Side-chain changes in a minibinder against a Gemmatimonas BsuPI domain protein

The target was an intracellular proteinase inhibitor BsuPI domain-containing protein from Gemmatimonas, possibly a single domain of it: MTTIAKLFPLIALGFAACRSATEVSSPLDISLWLSATSAAQPATIDVEVTVVNRDSRVVQTADPRSYACFPPYHVSDAFGRTVELPGRICAAIAFAPIQLAPGARVVIRDRWALDASDRDRGSLPVDAGQYRVRARVFGAEQERVSAPITVTVRR

The starting binder had 65 residues: MKSLKEKRYEKYKKQKDEMRKQVEEKIKELKKKGGSDEVKSNIKFQKRFFGFNMKELEKQIKRYA

The site consisted mostly of target loops. Binder helix 1 lay against target G87 to I93 and R119 to G122. Helix 2 covered a largely nonpolar surface including target A62, F70, P97 and F138, and ended near the charged E84 and R119. All structures and binding effects were computed from models of the interface, not measured. Each design was made from, and compared with, the best one so far, called the template.

Design 1. F45->L left the binder's predicted hold on the target much tighter than that of the starting template. On helix 2, the phenylalanine had packed against target T61, A62 and P97. Leucine kept T61 and P97 and reached target Q60, F95 and E141, while binder Q22 gained a hydrogen bond to the backbone of target I93. A smaller, branched side chain may have fitted these loops better than a rigid ring. This design became the template.

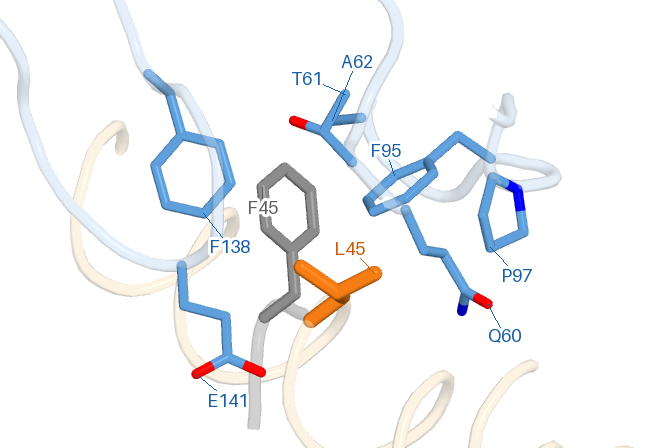
F45->L near target T61, A62, F95 and P97, with the old side chain in gray, the new one in orange and target residues in blue. In every panel, a dashed line is a polar contact in that particular model; only those that persist from model to model count as bonds in the text.

Design 2. The binder with Q46->G was expected to bind far less avidly than the template. This helix 2 glutamine had packed against target F95 and hydrogen-bonded to its backbone. With glycine, the binder could not be placed reliably on the target. Glycine offers no side chain for these contacts and tends to destabilize helices, and either effect could have contributed.

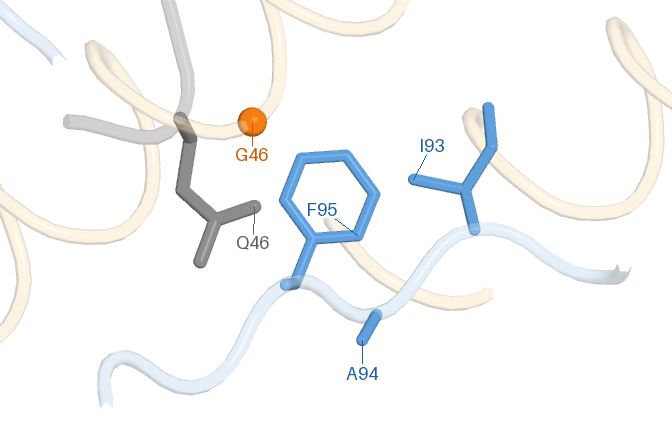
Q46->G with target I93, A94 and F95.

Design 3. The binder was altered by R63->F, which greatly loosened its modelled grip. Near the end of helix 2, the arginine had lain against target E84 and R119 and hydrogen-bonded to S117. Phenylalanine touched S117 and R119 but lost the S117 bonds and the E84 contact, and the binder shifted. A nonpolar ring was apparently a poor substitute for a positive hydrogen-bond donor here.

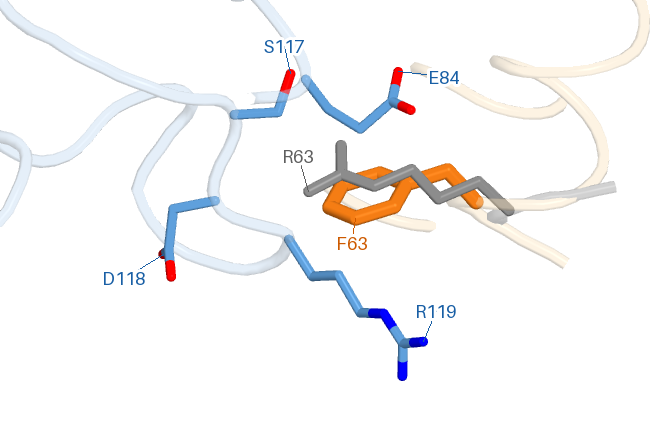
R63->F with target E84, S117, D118 and R119.

Design 4. The computed effect of R63->I on binding was a large reduction from the template. Isoleucine retained packing and a main-chain hydrogen bond with target R119, but engaged neither E84 nor S117. Since an aromatic and an aliphatic replacement both fared badly, the arginine's polar tip probably mattered.

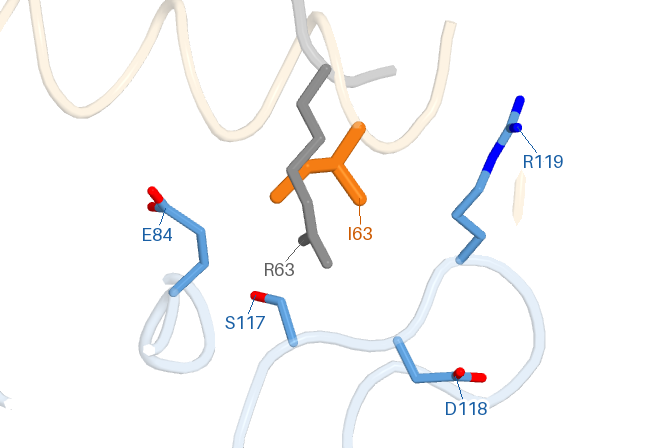
R63->I beside target E84, S117 and R119.

Design 5. K44->R with L45->W left the predicted hold much looser than the template's. The lysine had formed a salt bridge with target E141, whereas arginine found no lasting partner. Tryptophan reached target A62, G139 and A140 but gave up the leucine's contacts with F95 and E141. Both the lost ion pair and the added bulk were plausible causes, and the design did not separate them.

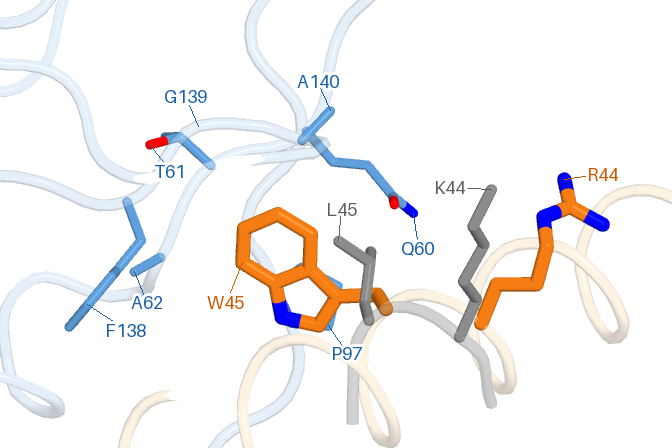
L45->W and K44->R, with target Q60, T61, A62, P97 and F138 to A140.

Design 6. The binder with Q46->N and R63->E was expected to bind less avidly than the template. The shorter asparagine hydrogen-bonded to the backbone of target A94 instead of F95. Glutamate abandoned target E84, S117 and R119 for a hydrogen bond with T82, and the binder moved. Repulsion from E84 may have contributed, although neither change was tested alone.

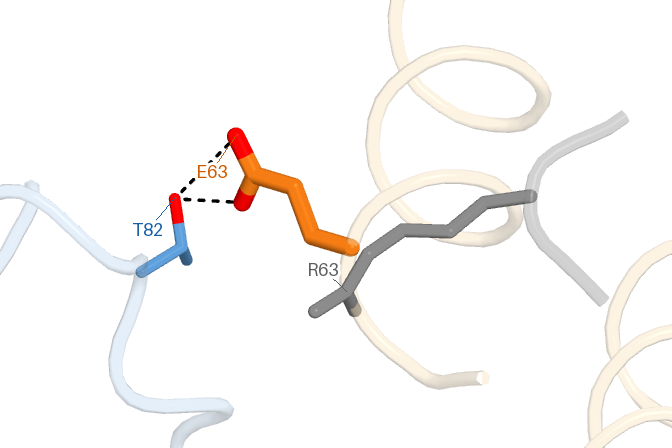
R63->E near target T82, with the old binder superimposed on the new pose.

Design 7. Y64->W loosened the modelled grip relative to the template. Tryptophan preserved the tyrosine's packing against target R119 at the end of helix 2, but not its hydrogen bond to S117. The salt bridge from target E84 switched from binder K59 to R63. The result suggested that this position benefited from a hydroxyl as well as a ring.

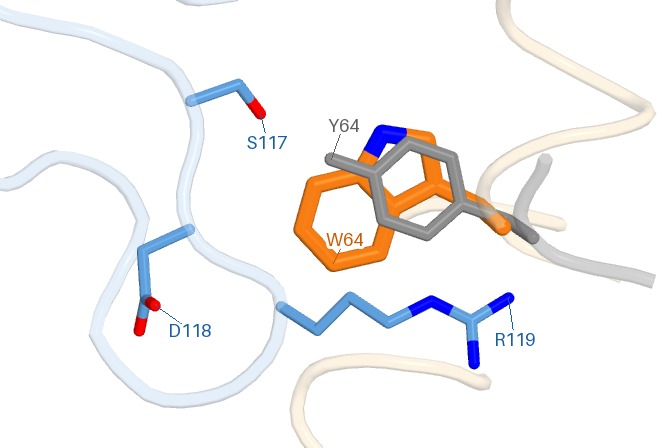
Y64->W with target S117, D118 and R119.

Design 8. The computed effect of L4->Q with Q15->I, both on helix 1, was a large reduction in binding. The leucine had rested against target D120 and R121, while glutamine made no persistent contact. Isoleucine at position 15 touched target I89 instead of C90. Lost nonpolar packing at position 4 was one possible cause, but the second change could equally have been responsible.

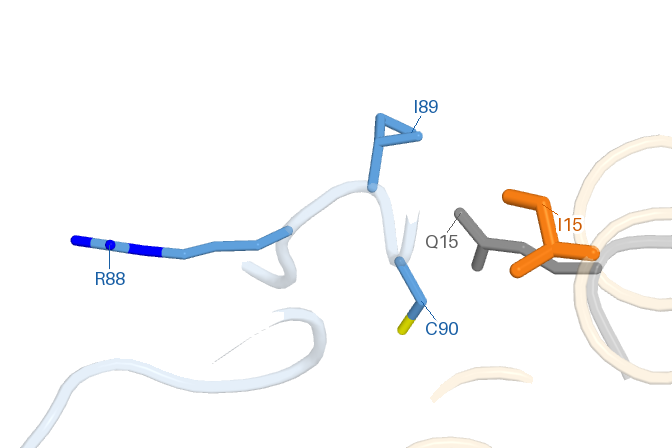
Q15->I with target R88, I89 and C90.

Design 9. L4->V with V23->F left the predicted hold tighter than the template's. Valine at position 4 kept the packing against target D120 and R121. Phenylalanine only grazed target I93, against which V23 had packed. Along helix 1, binder M19 moved from target I93 to A92, and binder K26 met I93. The contacts did not clearly explain the gain or assign it to either change. Both were carried forward in the new template.

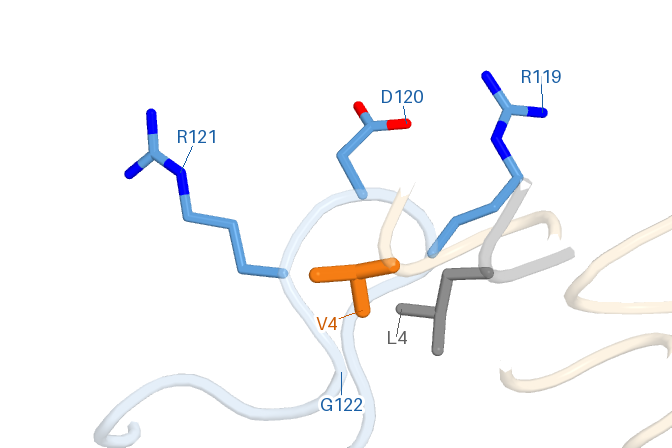
L4->V with target R119 to G122.

Design 10. The binder with N42->T was expected to bind far less avidly than the template. On helix 2, threonine packed against target P97, which the asparagine had only brushed. However, binder M19 lost its contact with target C69, and binder F49 lost Y67. The branched side chain may have disturbed how the helices sat, outweighing the local gain.

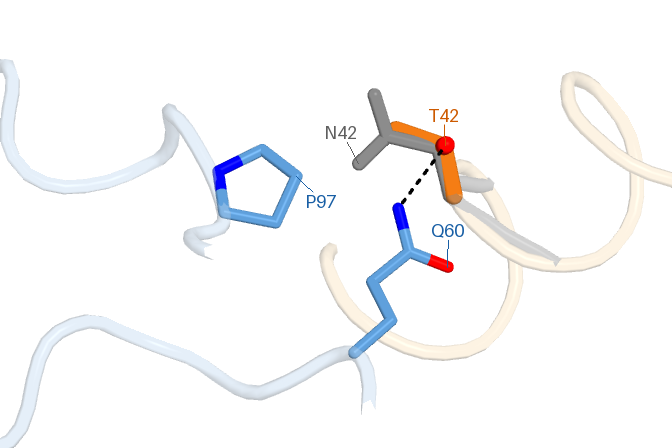
N42->T near target Q60 and P97, with the old binder superimposed on the new pose.

Design 11. The binder was altered by Q15->N and Q60->M, and its modelled grip became much looser. Both glutamines had been marginal to the interface. Asparagine hydrogen-bonded to the backbone of target I89 and C90, while methionine, on helix 2, remained in only faint contact. Binder M19 lost target C69 and C90, and binder K26 lost I93. The new bonds apparently did not compensate for the lost packing.

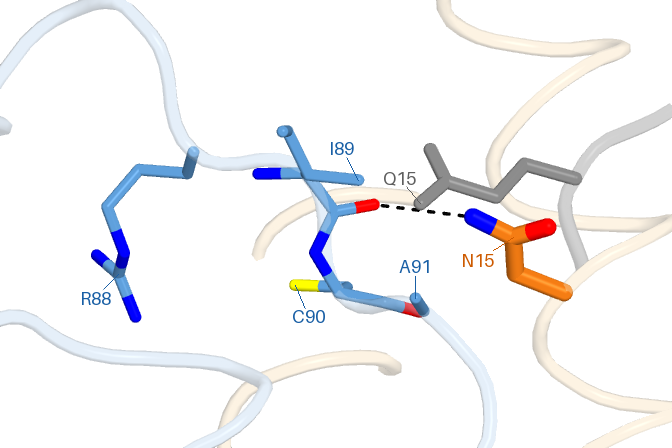
Q15->N with target R88 to A91.

Design 12. The computed effect of L45->F, which restored the starting residue, was a large reduction in binding. Phenylalanine kept the leucine's contacts with target A62, P97 and F138 and exchanged A94 for T61. On helix 1, binder M19 and K26 lost packing. This agreed with design 1, so leucine was preferred to phenylalanine in two different backgrounds.

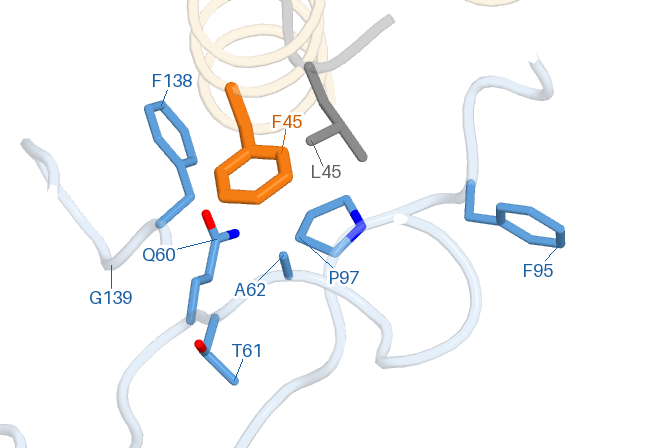
L45->F with target T61, A62, F95, P97 and F138.

Design 13. F23->W with E56->Y left the predicted hold much looser than the template's. Tryptophan lost even the phenylalanine's light contact with target I93. Tyrosine, on helix 2, packed against target C69 and F70 as the glutamate had, and added a hydrogen bond to the C69 backbone. These contacts did little to explain so large a loss, which could not be assigned to either change.

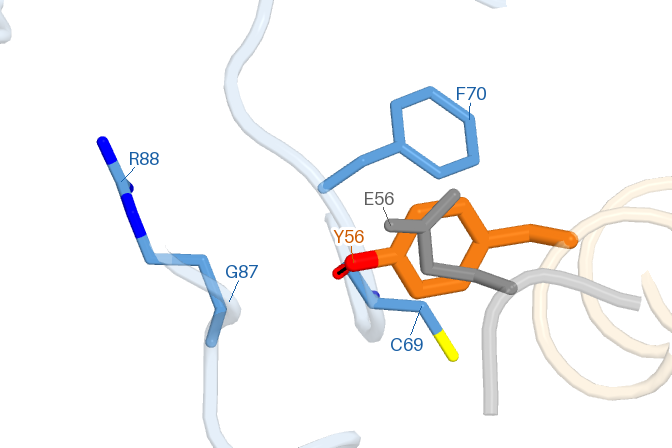
E56->Y with target C69, F70, G87 and R88.

Design 14. The binder with F49->Y was expected to bind far less avidly than the template. This helix 2 phenylalanine was enclosed by target S66 to A68, A92 to A94 and F138. Tyrosine kept most of that packing and hydrogen-bonded to the backbone of target Y67 and A91. The cost of fitting a hydroxyl into a snug pocket and stripping it of water may have exceeded the value of those bonds.

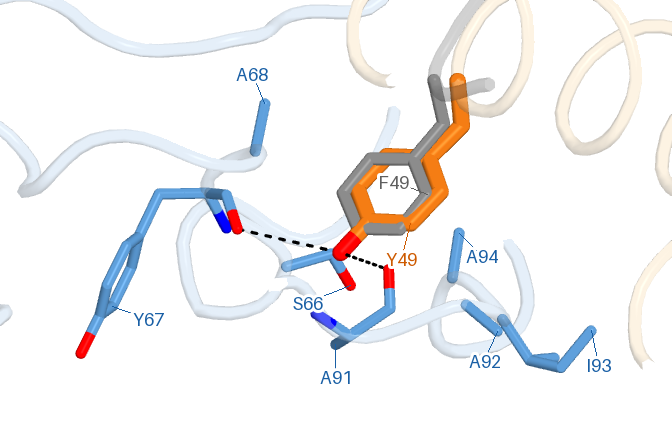
F49->Y among target S66 to A68 and A91 to A94.

Design 15. Q22->K with Q60->F greatly loosened the modelled grip. Lysine touched target A92 as the glutamine had. Phenylalanine turned a marginal position into one that packed against target C69 and G87, but the binder shifted, and its M19 lost target C69, C90 and A92. The ring may have displaced helix 1, though a role for the added charge was not excluded.

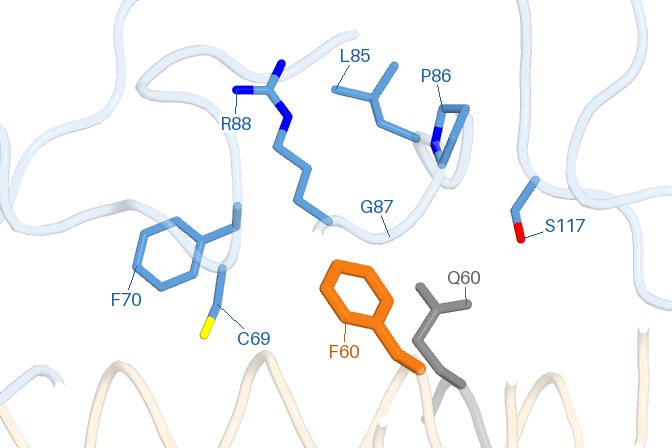
Binder Q60->F with target C69, F70, L85 to R88 and S117.

Design 16. The computed effect of F52->V on binding was an improvement over the template. Valine packed against the same target residues as the phenylalanine, F70 and F138. One turn away on helix 2, binder R48 gained a hydrogen bond to the backbone of target G139 and a contact with Q142. The smaller side chain may have let the helix settle against this loop. This design became the template.

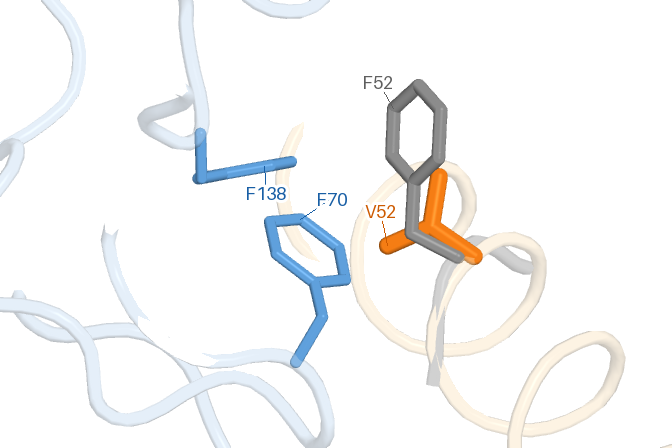
F52->V with target F70 and F138.

Design 17. F49->Y, now made alongside V52, left the predicted hold much looser than the template's. Tyrosine again occupied the phenylalanine's pocket and hydrogen-bonded to the backbone of target Y67, this time losing contact with A68. Shrinking the neighboring residue had apparently not made the hydroxyl acceptable.

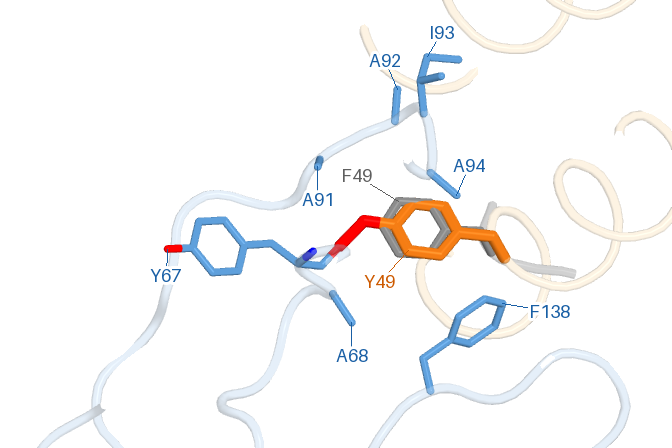
F49->Y with target Y67, A68, A91 to A94 and F138.

Design 18. The binder with Q15->N alone was expected to bind far less avidly than the template. Where glutamine had only skimmed the target loop, asparagine hydrogen-bonded to the I89 backbone and packed against C90. However, binder R8 lost its hold on target G122, and binder K26 lost I93. Engaging this loop may have pulled helix 1 from its other contacts, and the change could by itself have accounted for the loss in design 11.

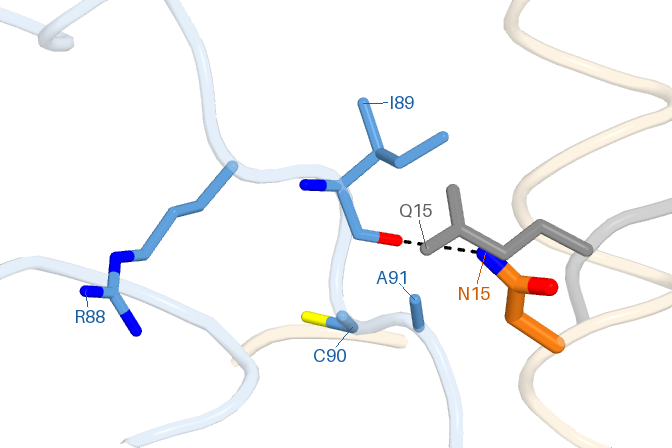
Q15->N beside target R88, I89, C90 and A91.

Design 19. The binder was altered by R48->A, which loosened its modelled grip. The arginine had packed against target F138, E141 and Q142 and hydrogen-bonded to the backbone of G139 and E141. Alanine retained only the F138 contact, probably because it had neither the reach nor the donors to engage the rest of the loop.

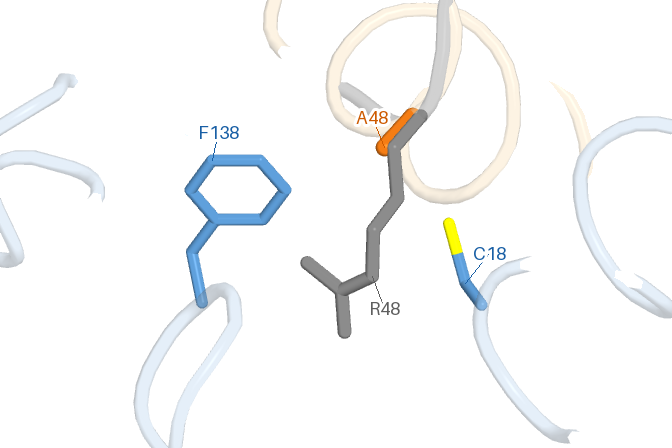
R48->A with target C18 and F138, with the old binder superimposed on the new pose.

Design 16 was the best overall. It carried L4->V, V23->F, F45->L and F52->V, had a confidently modelled interface, and was predicted to bind far better than the starting binder. Its sequence was: MKSVKEKRYEKYKKQKDEMRKQFEEKIKELKKKGGSDEVKSNIKLQKRFFGVNMKELEKQIKRYA

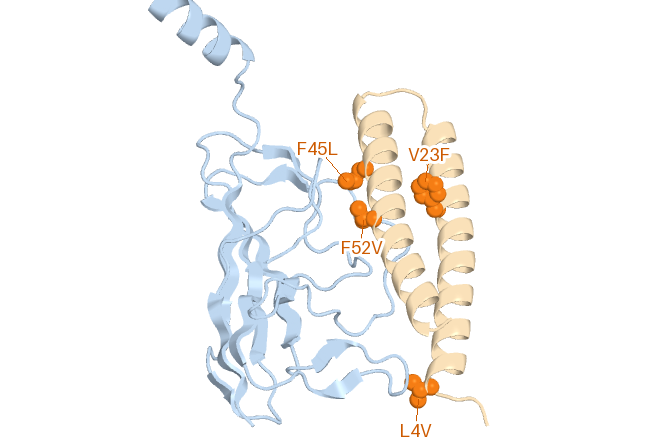
The final complex, with the target in pale blue, the binder in pale orange and side chains that differ from the start as orange spheres.

The predictions favored an interface carried mainly by binder helix 2. At its center, F49 filled the pocket between target S66 to A68, A92 to A94 and F138, with leucine at position 45 against target P97 and valine at 52 against target F70 and F138. Around this core they favored long polar side chains: binder Q46 for the target backbone at A94 and F95, R48 for the G139 to Q142 loop, and R63 for E84 and S117, with tyrosine beside it at 64. On helix 1, the best design paired V4, against target D120 and R121, with F23, although their separate contributions were unresolved.

The predictions disfavored aromatic bulk at binder positions 45 and 52, a hydroxyl on the ring at 49, nonpolar residues at 63 and removal of the side chains at 46 or 48. They also disfavored asparagine at 15 and threonine at 42, where a new local contact came with losses elsewhere. Added contacts alone were a poor guide, and packing by binder M19 and K26 was often lost in designs predicted to be weaker.